The starting design is a 94-residue minibinder that lays three strands and their adjoining loops against an arginine-rich face of a LytTR family transcriptional regulator from an unclassified Sphingomonas.

Target sequence: MSGFSQSDSIWVHAHGRYRRVSCGDLDWIEAERDYVRLHTPGGSFLHHETMASIEARIGATAFRRVHRSAIVRWDRASEVRRNPDGALTVITGGGAEVRVGRSYARGLLDELASRAPFAA

Starting design: SEIEELVKELNKELKDVDVDYDDKDLELYVYYEEGGEPRMKSYDFYSPKDREKFFEFIKEQEKKNPGKTIEIAKELAEKIEKKAREREKELLNQ

All structures and binding effects here are computed predictions, not measurements.

The binder's Asp18 pairs with target Arg33, Asp20 and Asp22 with Arg68, Glu37 with Arg37, and Asp44 with Arg99 and Arg102. Its Tyr29, Tyr31 and Tyr46 also rest against target arginines. Each candidate mutates the parent sequence, meaning the best design so far.

## Candidate 1

Problem: Does D25E/P38H leave the binder's predicted affinity intact?

Solution: No, predicted affinity drops sharply. The parent's Asp25 hydrogen-bonds to the backbone of target Arg102 and Ser103, while Pro38 lies against target Leu46. The variant has no reliable docking arrangement. Either the longer acid or the histidine ring might fit poorly; their effects cannot be separated.

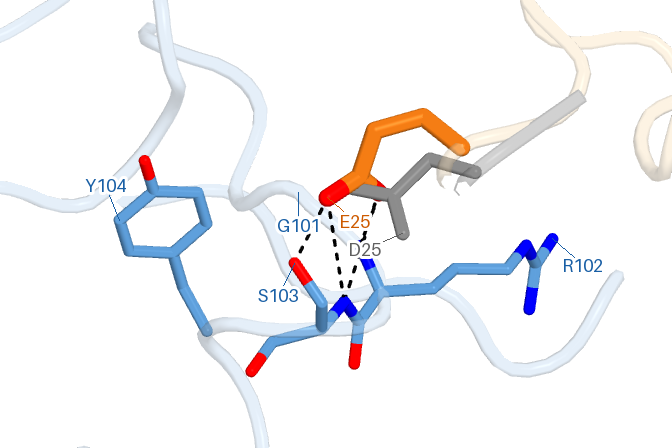
D25E near target Arg102 and Ser103, with the old side chain gray, the new one orange and target residues blue. Only one of the repeated predictions is pictured each time, with dashes for its possible hydrogen bonds; the text follows the consensus of the predictions, so the two can differ.

## Candidate 2

Problem: Is the E37D/D44H variant predicted to bind the target worse?

Solution: Yes, far worse. Binder Glu37 forms a salt bridge with target Arg37, and Asp44 bridges target Arg99 and Arg102. With one acid shortened and the other replaced by a largely neutral ring, the binder cannot be placed confidently. Either mutation could be responsible.

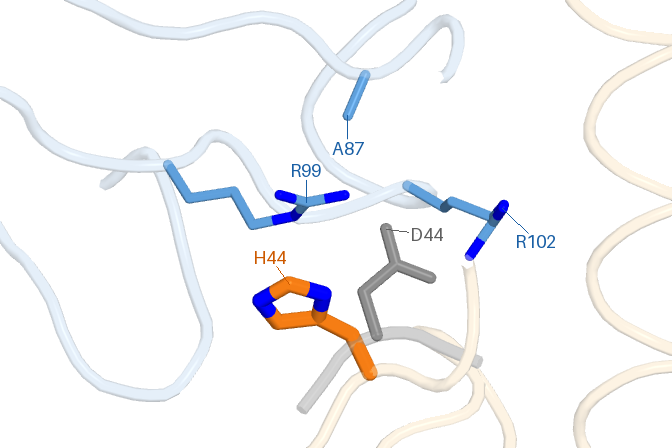
D44H beside target Ala87, Arg99 and Arg102.

## Candidate 3

Problem: Does Y46R bring about stronger predicted binding than that of the parent sequence?

Solution: No, predicted binding weakens greatly. The binder's loop residue Tyr46 rests against target Arg102, and the variant finds no convincing bound position. Replacing an aromatic partner with another positive charge probably introduces repulsion.

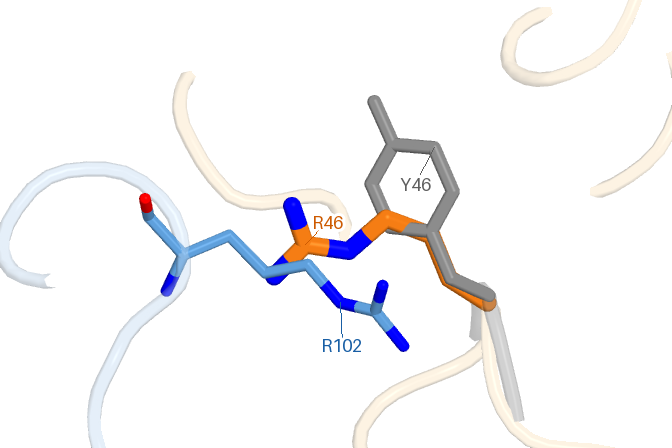
Y46R laid onto the parent's pose, beside target Arg102.

## Candidate 4

Problem: Suppose E37D is swapped in alone. Would that be an upgrade for predicted binding?

Solution: No, more of a wash, so the parent stays. The shorter acid loses its salt bridge and only grazes target Arg37 and Leu46. That bridge appears dispensable here, which points to D44H as the main liability in candidate 2.

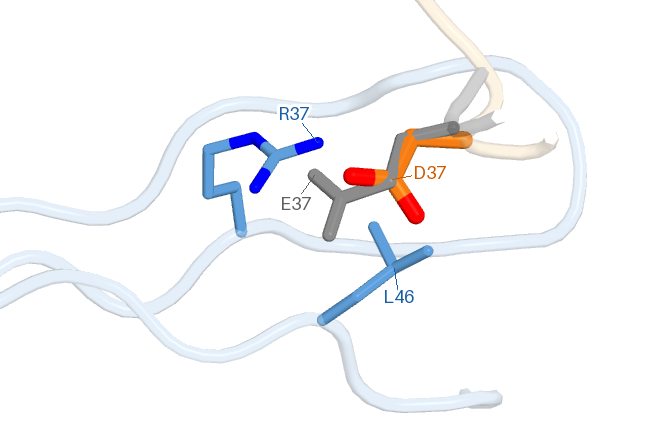
E37D near target Arg37 and Leu46.

## Candidate 5

Problem: Determine whether the Y29W variant retains, exceeds or falls short of the parent's predicted binding.

Solution: It falls far short. Tyr29, on the binder's second strand, sits against target His67 and Arg68. With tryptophan, no dependable complex emerges, suggesting that the larger ring is hard to accommodate.

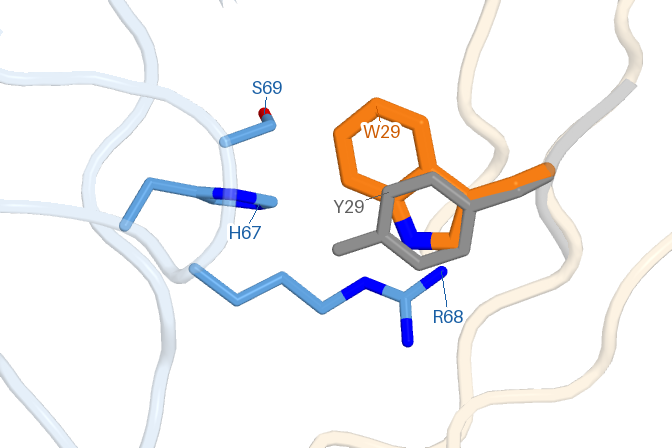
Y29W beside target His67, Arg68 and Ser69.

## Candidate 6

Problem: Does D44V leave predicted affinity intact?

Solution: No, it drops. Valine on the binder's third strand still touches target Arg99 but cannot make aspartate's salt bridges to Arg99 and Arg102. A new contact between binder Asp25 and target Gly101 apparently does not compensate.

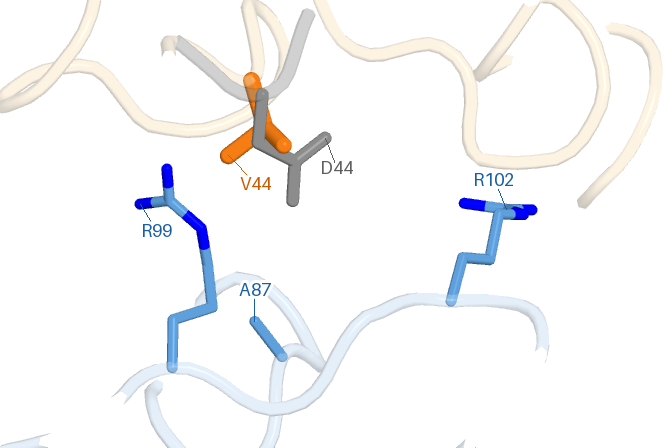
D44V near target Ala87, Arg99 and Arg102.

## Candidate 7

Problem: Is the D22N variant expected to bind worse?

Solution: Yes, much worse. Asp22, on the binder's first strand, pairs with target Arg68. Asparagine has a similar size but no charge, and the binder's placement becomes uncertain. Reduced attraction to this positive surface is a possible cause.

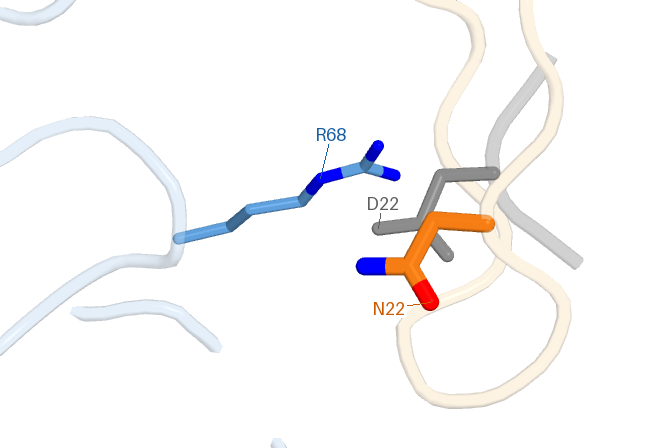
D22N beside target Arg68.

## Candidate 8

Problem: Does Y29F/S42D bring about stronger predicted binding than the parent's?

Solution: Yes, much stronger binding is predicted, and this becomes the parent sequence. Binder Phe29 keeps the contacts with target His67 and Arg68 without a hydroxyl. Where Ser42 hydrogen-bonded to target Arg99, Asp42 forms a salt bridge and adds a hydrogen bond to His67. Neither mutation can be credited alone. Binder Asp22 loses its bridge to Arg68, so that bridge by itself hardly explains candidate 7.

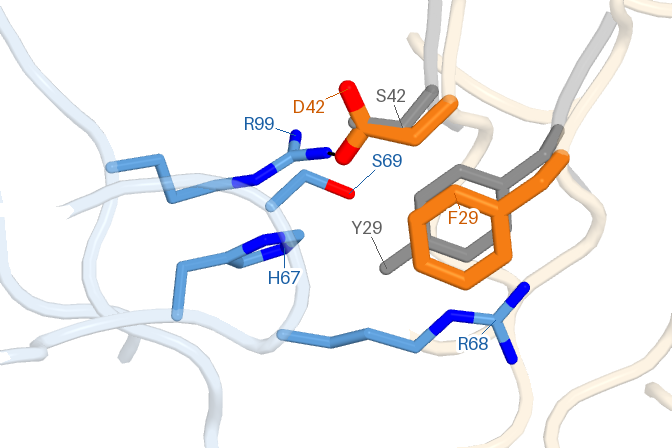
Y29F/S42D with target His67, Arg68, Ser69 and Arg99.

## Candidate 9

Problem: Suppose M40Q is swapped in. Would that upgrade predicted binding?

Solution: Yes, an upgrade, and the mutation joins the parent sequence. Binder Met40 simply rests against target Glu32. Glutamine keeps that contact, touches Ala31, makes a backbone hydrogen bond to Glu32, and hydrogen-bonds to Ser69 and the Arg33 backbone. An amide seems to suit this polar patch. Meanwhile, binder Asp42 trades its bonds to target His67 and Arg99 for packing against His67 and a hydrogen bond to Ser69.

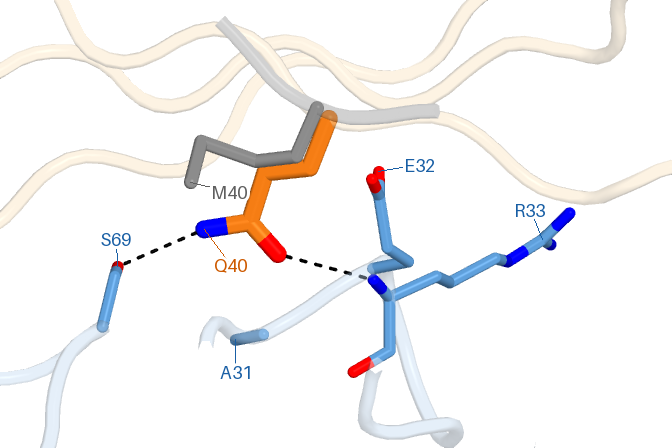
M40Q among target Ala31, Glu32, Arg33 and Ser69.

## Candidate 10

Problem: Does P38K leave predicted affinity intact?

Solution: No, it drops steeply. Binder Pro38 now nestles against target Tyr35 and Leu46, whereas lysine only brushes Glu32 and Tyr35. Binder Gln40 also loses its Ala31 contact and backbone bond to Glu32. Proline probably supplies both nonpolar packing and a backbone shape that positions its neighbours.

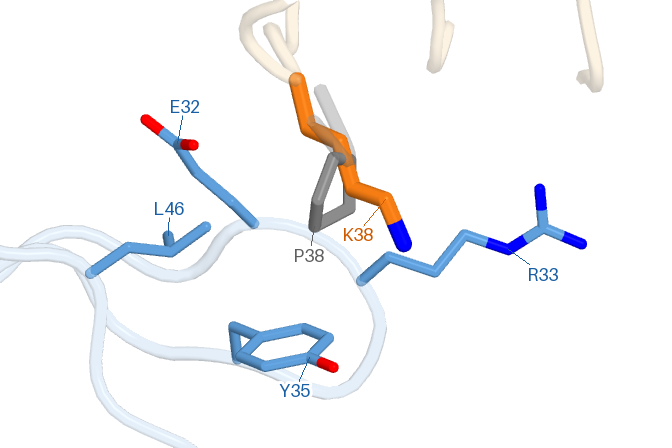
P38K near target Glu32, Tyr35 and Leu46.

## Candidate 11

Problem: Is the Y31S variant predicted to bind worse?

Solution: Yes, worse. The parent's Tyr31 lies against target Arg33 and hydrogen-bonds to Arg68. Serine keeps the first contact but appears too short for the second. The bonds from binder Asp18 to target Arg33 and from Asp42 to Ser69 also disappear.

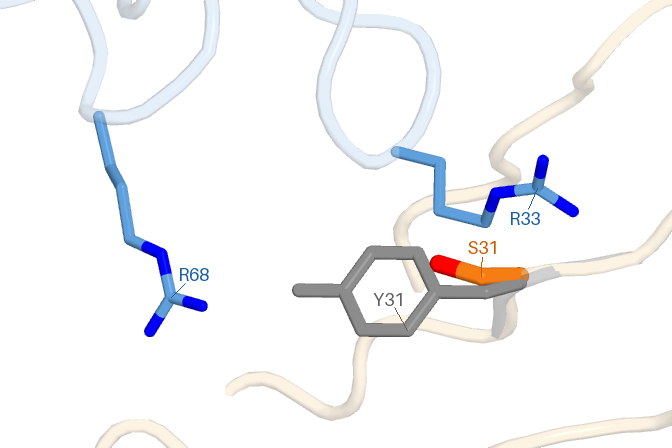
Y31S with target Arg33 and Arg68.

## Candidate 12

Problem: Does E37R/R39M strengthen predicted binding over the parent sequence?

Solution: No, it weakens considerably. Methionine removes the like-charge pairing of binder Arg39 with target Arg37 but makes no lasting contact. The new arginine at binder position 37 puts a like charge where a salt bridge was, and Gln40 loses its backbone bond to target Glu32. Repulsion is a plausible cause, though neither mutation is tested alone.

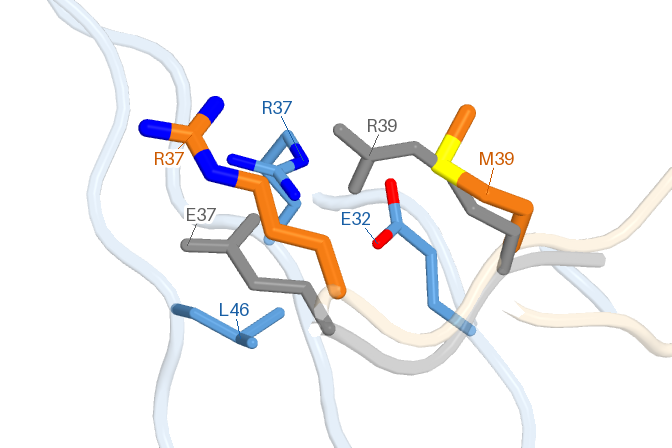
E37R/R39M near target Glu32, Arg37 and Leu46.

## Candidate 13

Problem: Suppose F29W/D42H is swapped in. Would that be an upgrade for predicted binding?

Solution: No, a large downgrade. Binder Trp29 contacts target His67, Arg68 and now Ser69, but His42 loses aspartate's hydrogen bond to Ser69 and scarcely reaches His67 or Arg99. Binder Asp25 also loses its hold on target Arg102. The bulkier pair may shift the interface, consistent with candidate 5.

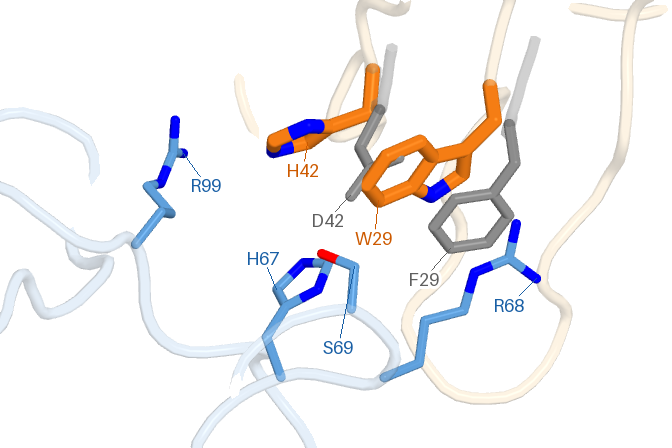
F29W/D42H with target His67, Arg68, Ser69 and Arg99.

## Candidate 14

Problem: Determine whether the E27P variant retains, exceeds or falls short of the parent's predicted binding.

Solution: It falls short by a wide margin. Binder Glu27 hydrogen-bonds to target His67, and the variant yields no trustworthy complex. Proline cannot make that side-chain bond and, lacking a backbone amide hydrogen, may also disrupt the second strand.

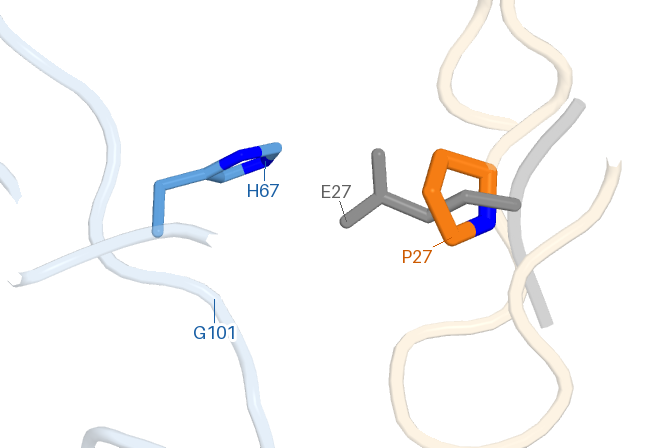
E27P near target His67 and Gly101.

## Candidate 15

Problem: Does E37K/R39Y leave predicted affinity intact?

Solution: No, it drops sharply. Binder Glu37 and Arg39 both lie near target Arg37, and the variant has no well-defined placement. As in candidate 12, a positive residue at binder position 37 may be repelled, although the new tyrosine could also contribute.

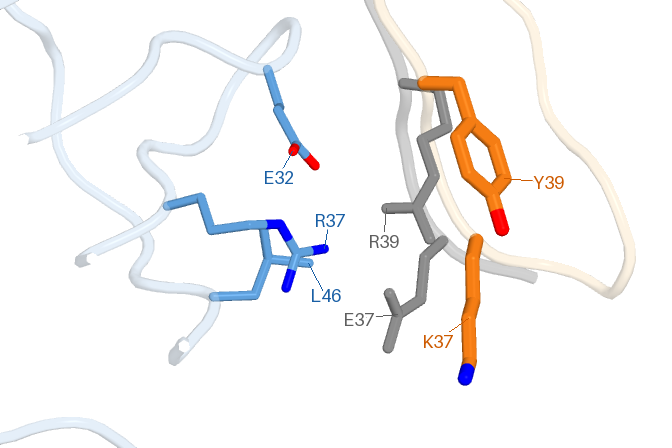
E37K/R39Y beside target Glu32, Arg37 and Leu46.

## Candidate 16

Problem: Is the D44A variant expected to bind worse?

Solution: Yes, worse. Alanine removes a like-charge approach to target Asp85 and still touches Arg99, but forfeits the salt bridges to Arg99 and Arg102. Binder Asp25 also loses its bond to the Arg102 backbone. As with valine, nonpolar contact seems a poor substitute for charge.

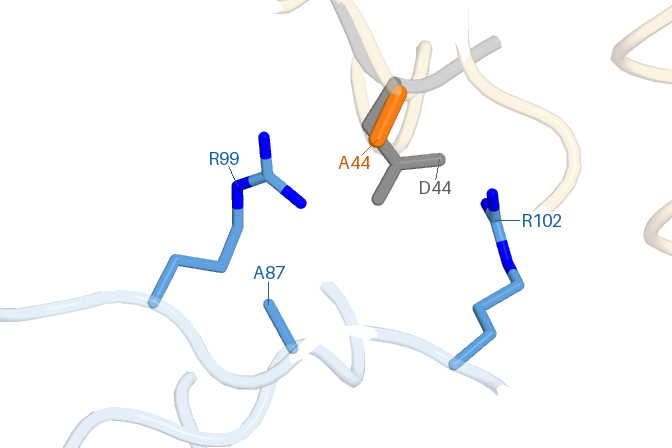
D44A with target Ala87, Arg99 and Arg102.

## Candidate 17

Problem: Does R85E bring about stronger predicted binding than the parent's?

Solution: No, predicted binding roughly matches, and the parent stays. Position 85 lies on the binder's third helix, where neither residue makes a sustained target contact, which probably explains why reversing its charge matters little.

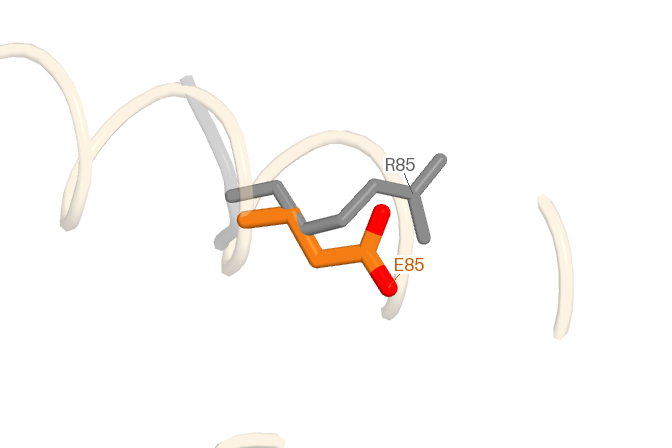
R85E, with no target residue close enough to be drawn.

## What the target wants

The best design carries Y29F/M40Q/S42D. It is predicted to bind far better than the start, with a confidently modelled interface.

Final sequence: SEIEELVKELNKELKDVDVDYDDKDLELFVYYEEGGEPRQKDYDFYSPKDREKFFEFIKEQEKKNPGKTIEIAKELAEKIEKKAREREKELLNQ

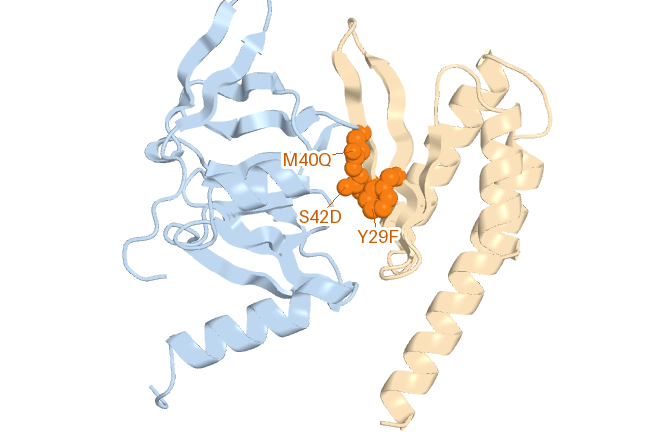
The final complex, with the target pale blue, the binder pale orange and the Y29F/M40Q/S42D side chains as orange spheres.

The predictions favor an acidic binder face opposite the target's arginines. Asp44, paired with target Arg99 and Arg102, is the clearest case. Aspartate is also preferred to asparagine at binder position 22, though contacts do not fully explain why. Asp25 and Asp42 supply hydrogen bonds but are tested only in double mutants.

On the binder's second strand, they favor Glu27 against target His67, a single aromatic ring at 29, and a tyrosine at 31 that reaches target Arg68. On the third, they favor Pro38 against target Tyr35 and Leu46, and the hydrogen-bonding Gln40 beside target Glu32, Arg33 and Ser69.

They argue against tryptophan at binder position 29, proline at 27, serine at 31, loss of the acid at 44, and positive side chains at 38, 46 and probably 37.